Designing a minibinder for the DNA gyrase inhibitor of Pseudonocardia sulfidoxydans

A tryptophan sits in a loop of this DNA gyrase inhibitor, at a site that mixes prolines and other nonpolar residues with acidic side chains. An 80-residue helical minibinder is modelled against it. All structures and binding effects here are computed; none are measured.

Target sequence: MGITYIAAPHVTQRPAQPYIFTTREVTTTTIGEIADRIPELLGWLAGRGITPAGAPFLRYLTVDTDGKLLVEAGVPVAEPVEGDENVDVGVLPAGRYAGLTHRGHPDELVQATTELQAWADEQGLTVDRTHDGRWSCRLELFHTHPAEVPIDAWVTELAFELAD

Starting binder: MSERERRILEENPYDSWLFRGQYYSARGLDKAIEEGAPREEIERLASLLRERYERSRRYPGLREYLRRRYEEAMRRVAAQ

Folding the sequences together gives this model.
């Protein structure tokens, strides 16, 4: 059974994107610990009267061969904001990204990730990452409200920053 | 508490984002069992998943999904 893409693998240009975030070291079995920070970040913005500029996301900073992951939970904002002791601020890098948009059950995202990398290789594109698993910018963006959309119809965008 | 206030509290969109994290938690428990993790680690992950679905009472569909995944995972452990 084939994976459904709203947008099949492609190259896109992304602008510099201010965002707020928090970071955790997790494993492949404990990613929920960082994903649960998303509602806290949304609440933090709401308490300041700030509307998110787009979909919340996970940013994978390090994915090492030991199964350790350094991951940010993030929410984009239209303009830079002041952080505090609980919330950090940053800017997603502008540049070219290999990306896709998947519609379906999130269990399919392992295969979608593999297909995006394979497509980039086939196109002669170089993803900006090191052999030891550091990524310049690897994003998993959540475009559907997870309680209002059935899990097999969730929309998730993947984006890998390309080396210039 | 007024009906308007109750409706606003019941429709807090931020709580619904817990479903994304809880999907990862359920998947993490399944993966740990499949990979033969130490029982202590499986029990820790299972305890975290139980805590998560008990916090999900405002979202009965999410709570039921998590309960089913937890019970299925525990049946798989018992069968080993």

Every swap is in the binder. Each trial is compared with the parent, the best design so far, and its swaps carry forward only if predicted binding improves.

Trial 1. After P13E, L18K and G28E, does the binder bind more or less avidly? Prediction: far less avidly, it seems. In the parent, L18 on helix 2 rests on target P39, while P13 and G28 only graze the target. The variant has no reliable pose. Charge may be unwelcome at these nonpolar positions, but no single swap can be blamed.

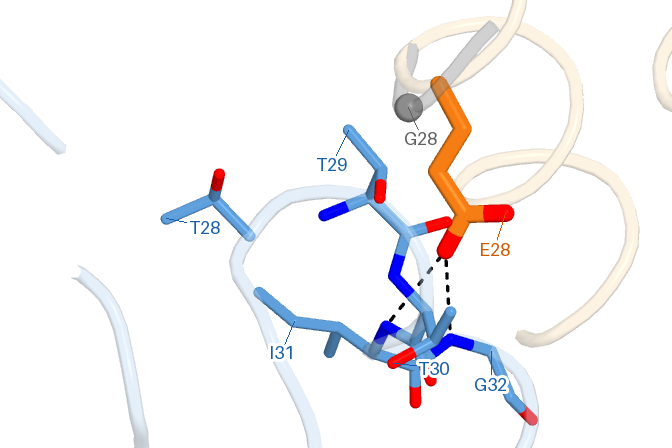
G28E near target T28, T29 and T30, with the old side chain gray, the new one orange and target residues blue. These views use one predicted model apiece and draw its polar contacts as dashes; some don't hold up in repeat predictions, and the text doesn't count them.

Trial 2. What happens to binding in the Y23E, E41V, R44D variant? Prediction: it likely drops sharply. The parent's Y23, on helix 2, lies against target P106, D107 and W154 and hydrogen-bonds to D107; the other two positions hardly reach the target. The variant cannot be placed with confidence. Losing the ring and putting an acid beside D107 is a plausible cause.

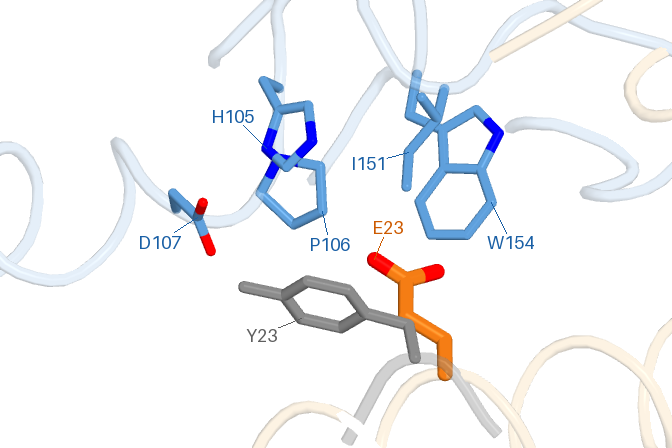
Y23E laid onto the parent's pose, near target P106, D107 and W154.

Trial 3. Do S16R, R20Y and K31R improve, impair or maintain binding? Prediction: they likely maintain it. On helix 2, R16 keeps serine's hydrogen bond to target H145 and adds a salt bridge to E148. Y20 gains contact with target P146 and T144, while R31 loosens lysine's hold on target T28 and T29. Gains and losses may cancel, and the parent stays.

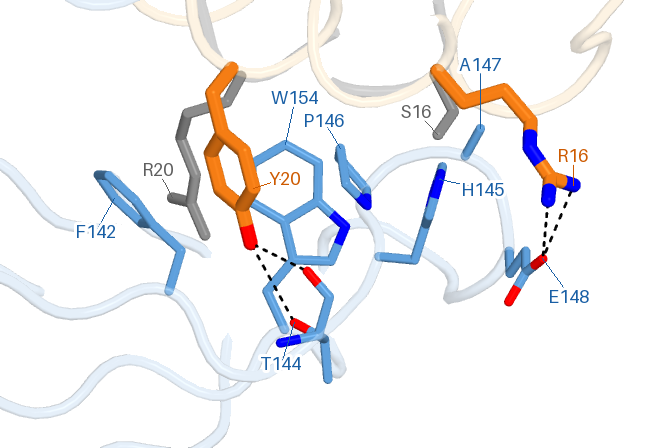
R20Y and S16R near target F142, T144, H145, E148 and W154.

Trial 4. After R20Y alone, does the binder bind more or less avidly? Prediction: far more avidly, it seems. Arginine already lies against target F142 and W154. Tyrosine keeps these contacts, adds P146 and hydrogen-bonds to T144, including its backbone. A ring tipped with a hydroxyl appears to suit this aromatic patch with a polar edge. The previous trial's S16R, K31R or both evidently mask the predicted gain. R20Y enters the parent.

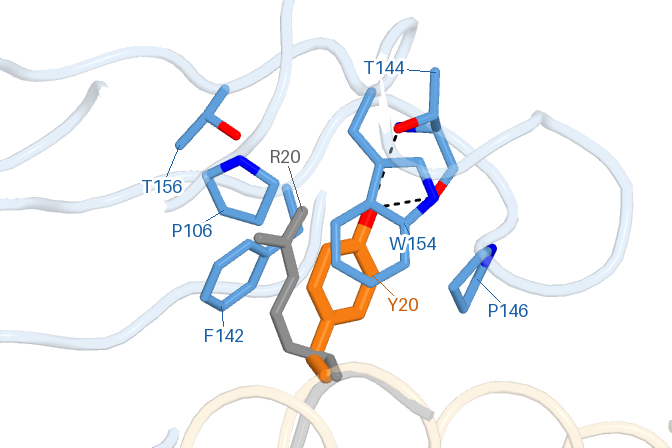
R20Y among target F142, T144, P146 and W154.

Trial 5. What happens to binding with Y23N, Y24L and R44T? Prediction: it likely falls steeply. No dependable pose emerges. The swaps remove Y23's ring beside target W154, the helix 3 salt bridge from R44 to target E33, and Y24, which meets target I31, L58 and F142 and hydrogen-bonds to E140. Any of these losses could contribute.

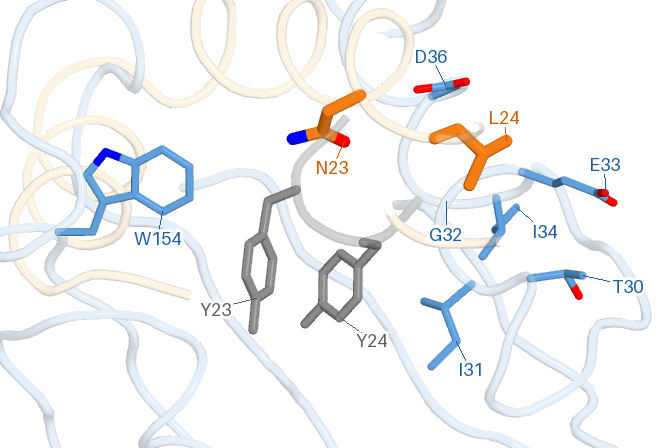
Y24L and Y23N laid onto the parent's pose, near target I31, G32 and W154.

Trial 6. Does Y24Q improve, impair or maintain binding? Prediction: it likely impairs it greatly. Glutamine still touches target I31 but loses L58, F142 and the hydrogen bond to E140. The binder's Y20 and Y23 also shed contacts. Tyrosine's bulk and reach probably let it cover the nonpolar surface and meet the acid at once.

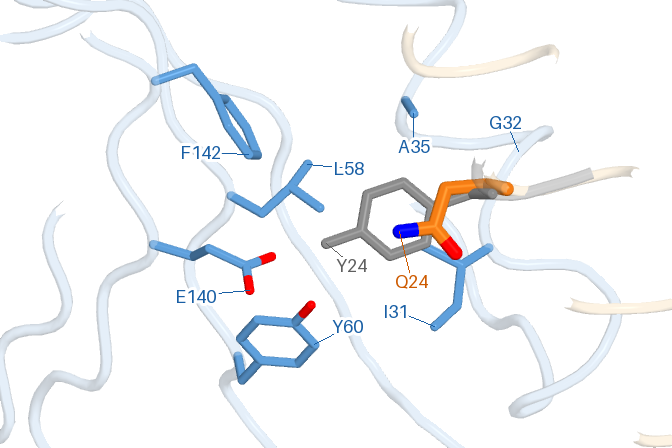
Y24Q near target I31, L58, E140 and F142.

Trial 7. After F19Y, E51A and R52I, does the binder bind more or less avidly? Prediction: much less avidly, it seems. Y19 keeps phenylalanine's contact with target P146 but loses A147. On helix 3, I52 gives up arginine's salt bridge to target D36, and position 51 makes no lasting contact either way. The lost charge pair and the new hydroxyl are both suspects.

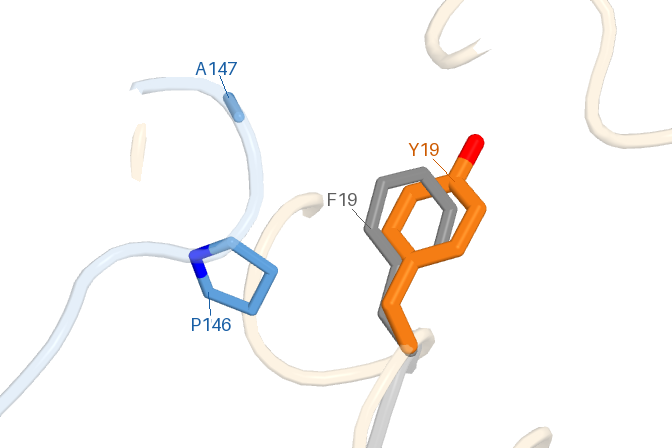
F19Y beside target P146 and A147.

Trial 8. What happens to binding with S16H, K31S and A32L? Prediction: it likely goes far down. In the parent, S16 hydrogen-bonds to target H145, K31 lies along target T28 and T29, and A32 brushes T29. The variant's placement is too uncertain to distinguish crowding by the larger residues from loss of the lysine.

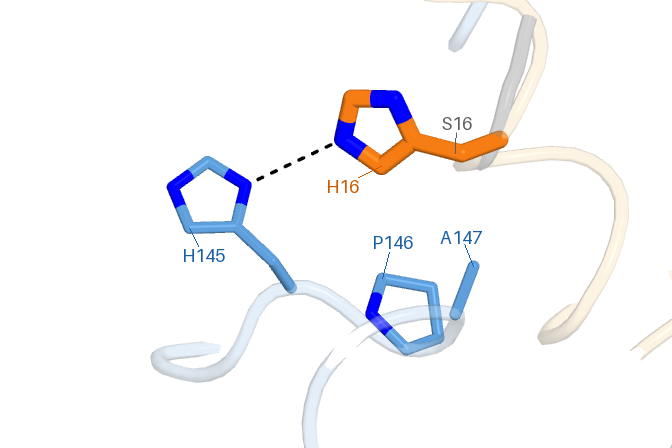
S16H near target H145, P146 and A147.

Trial 9. Do L18S, F19M and R27S improve, impair or maintain binding? Prediction: they likely maintain it. S18 gives up most of leucine's contact with target D36 and P39, and S27 loses arginine's faint contacts. Flexible M19 keeps target P146 and A147 and also reaches W154. Either L18 and R27 contribute little or methionine compensates. The parent stays.

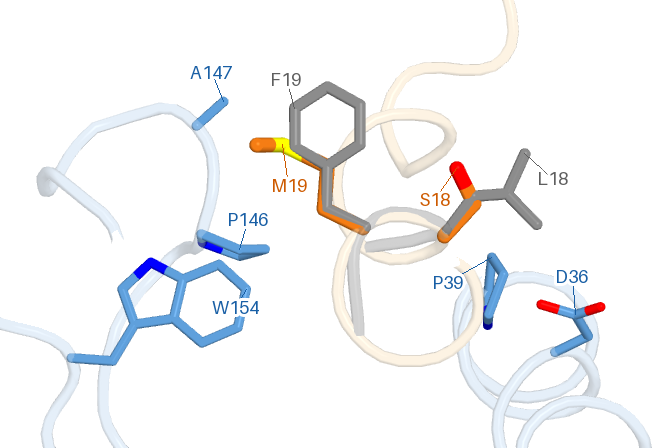
F19M and L18S near target D36, P39, P146, A147 and W154.

Trial 10. After F19W, does the binder bind more or less avidly? Prediction: apparently neither; binding looks unchanged. The larger ring keeps target P146 and A147 and extends to W154. Position 19 seems to accept several nonpolar shapes, and the added contact brings no clear reward. The swap is set aside.

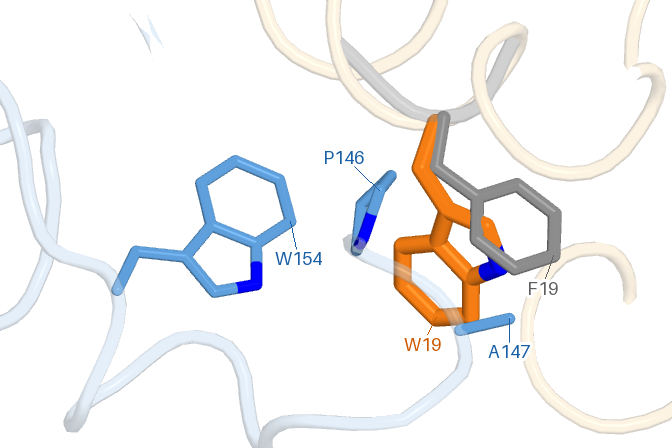
F19W beside target P146, A147 and W154.

Trial 11. What happens to binding with Y20M, A32M and R44H? Prediction: it likely drops a long way. The model settles on no convincing pose. Methionine lacks both Y20's ring and the hydroxyl that can bond to target T144, a reasonable explanation. However, R44's salt bridge to target E33 goes too, and position 32 grows beside target T29.

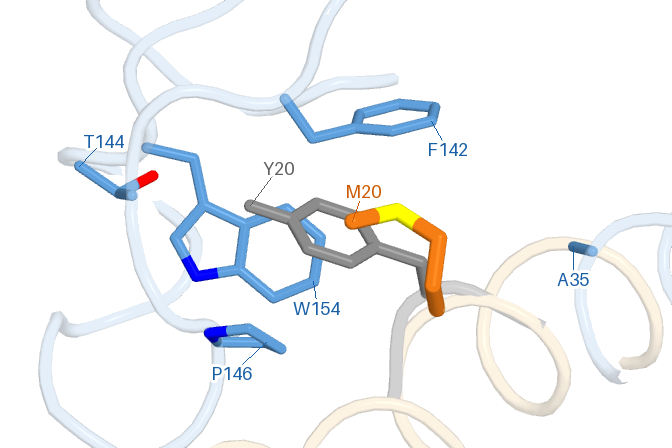
Y20M near target F142, T144, P146 and W154.

Trial 12. Do N12E, Y20N and K31R improve, impair or maintain binding? Prediction: they likely impair it severely. Again the pose is unresolved. Asparagine is probably too short to cover target F142 and W154 as tyrosine and arginine do. Glutamate also cannot donate the hydrogen bond that loop residue N12 offers to the backbone of target P39. K31R's share is unknown.

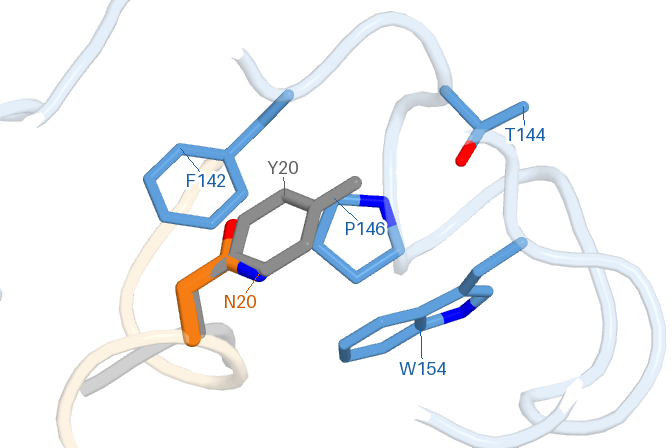
Y20N near target F142, T144, P146 and W154.

Trial 13. After D15G, F19W and R52K, does the binder bind more or less avidly? Prediction: more avidly, it seems. G15 skims target P39, where aspartate has no steady contact. W19 reaches target W154, K52 preserves the salt bridge to target D36, and the binder's Q22 gains a hydrogen bond to D36. Since F19W alone looks neutral, the gain presumably needs one or both of the other swaps. All three enter the parent.

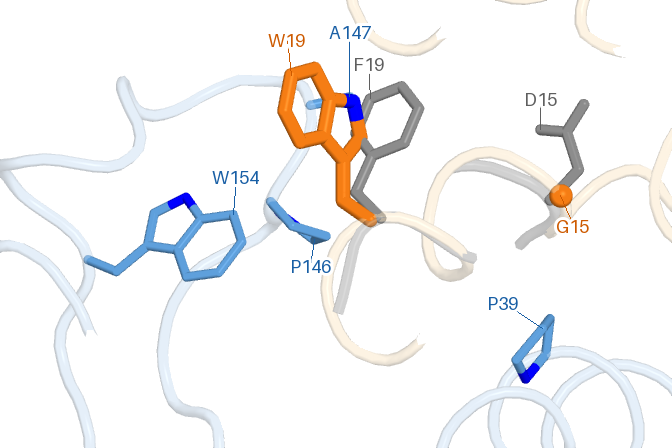
F19W and D15G near target P39, P146, A147 and W154.

Trial 14. What happens to binding when this parent takes Y24Q? Prediction: it likely falls sharply. Glutamine retains target I31 but loses the hydrogen bond to E140, and the pose shifts. The binder's Y20 bonds to E140 instead, while its N12, Y14 and W17 lose contacts. Y24 appears to help seat the whole binder.

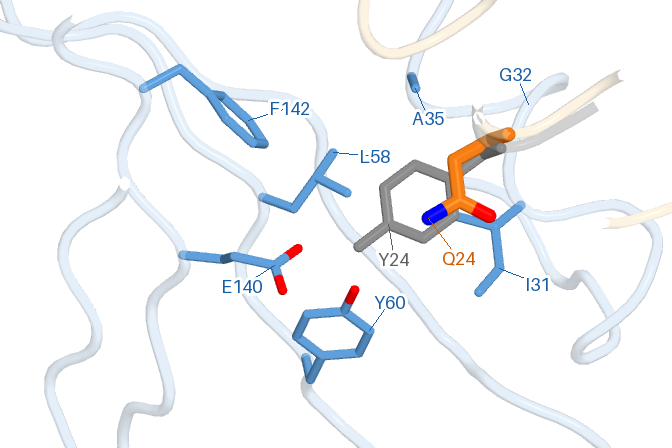
Y24Q near target I31, L58, E140 and F142.

Trial 15. Do R4E, W17Y and Y24M improve, impair or maintain binding? Prediction: they likely impair it heavily. No trustworthy pose is found. R4E turns helix 1's salt bridge to target E40 into potential repulsion. W17Y shrinks a ring nestled among target I38, P39, L42, P56 and P146, and Y24M removes the hydroxyl facing target E140. Their costs cannot be separated.

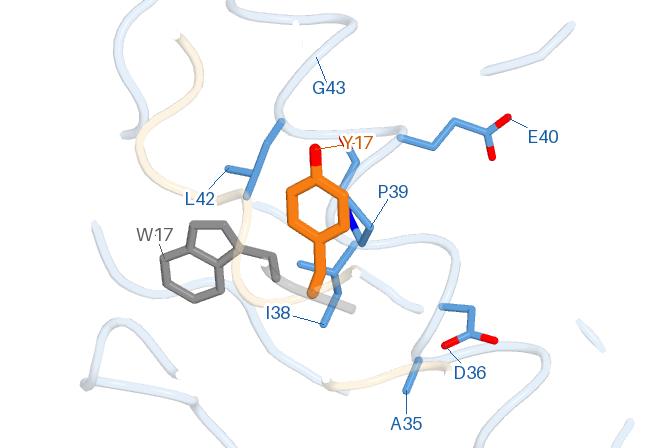
W17Y laid onto the parent's pose, near target I38, P39 and L42.

Trial 16. After Y23L, does the binder bind more or less avidly? Prediction: far less avidly, it seems. Leucine keeps target P106 but loses W154 and the hydrogen bonds to D107. The binder's Q22 also lets go of target D36. Nonpolar bulk alone appears insufficient where tyrosine supplies both a ring and a hydrogen-bond donor.

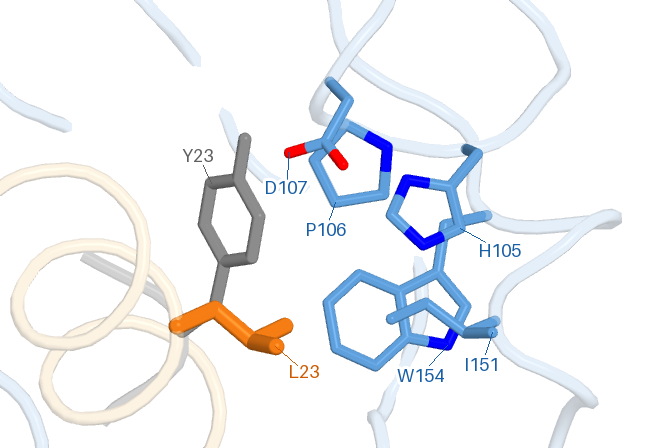
Y23L near target P106, D107 and W154.

Trial 17. What happens to binding with S16P, E34D and R68E? Prediction: it likely goes up. P16, like serine in this parent, only brushes target H145, P146 and A147. Positions 34 and 68 stay clear of the target, although the binder's K52 gains a salt bridge to target E33. Proline may steady the start of helix 2, but contacts at the swapped positions do not explain the gain. All three enter the parent.

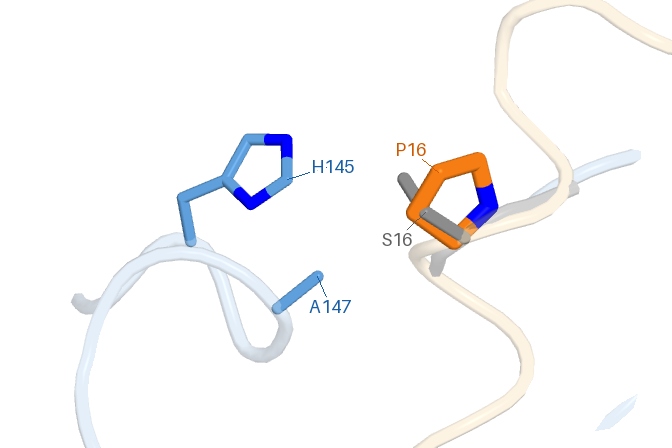
S16P near target H145 and A147.

Trial 18. Do E5Q, Y14R and A32L improve, impair or maintain binding? Prediction: they likely impair it greatly. Q5 loses glutamate's salt bridge to target R37, and neighbouring R4 loses its own to target E40. In the binder's loop, R14 keeps target P39 and L42 but not tyrosine's contacts with G43 and A46. L32's closer fit against target T29 apparently cannot compensate.

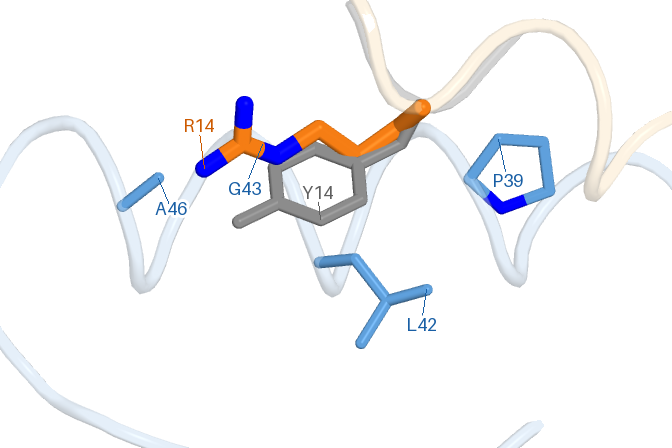
Y14R near target P39, L42, G43 and A46.

The best design comes from trial 17 and carries D15G, S16P, F19W, R20Y, E34D, R52K and R68E. Its interface is modelled with confidence, and its predicted binding is far better than the starting binder's.

Final binder: MSERERRILEENPYGPWLWYGQYYSARGLDKAIDEGAPREEIERLASLLREKYERSRRYPGLREYLRERYEEAMRRVAAQ

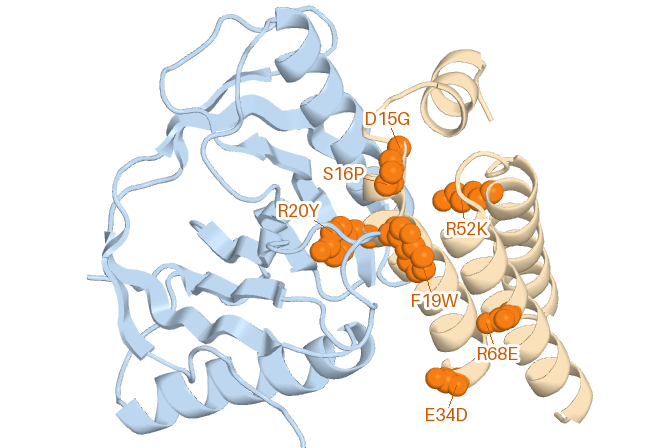
The final complex, with the target pale blue, the binder pale orange and side chains that differ from the start as orange spheres.

What does this target want? The predictions most clearly favor tyrosines at binder positions 20, 23 and 24, each pairing ring contact with hydrogen bonding. Y20 joins target F142 and W154 to T144, Y23 joins P106 and W154 to D107, and Y24 joins I31 and L58 to E140. Variants with nonaromatic replacements at these positions all fare worse.

With weaker support, from combined swaps, the predictions favor the binder's large Y14 and W17 rings around target P39 and L42, and a hydrogen-bond donor at position 12. They also favor complementary charges: binder R4 with target E40, binder E5 with target R37, and a basic residue at 52 with target D36. Position 19 accepts phenylalanine, methionine or tryptophan. The main things to avoid are shrinking the central rings, removing their hydroxyls and placing acids opposite the target's own.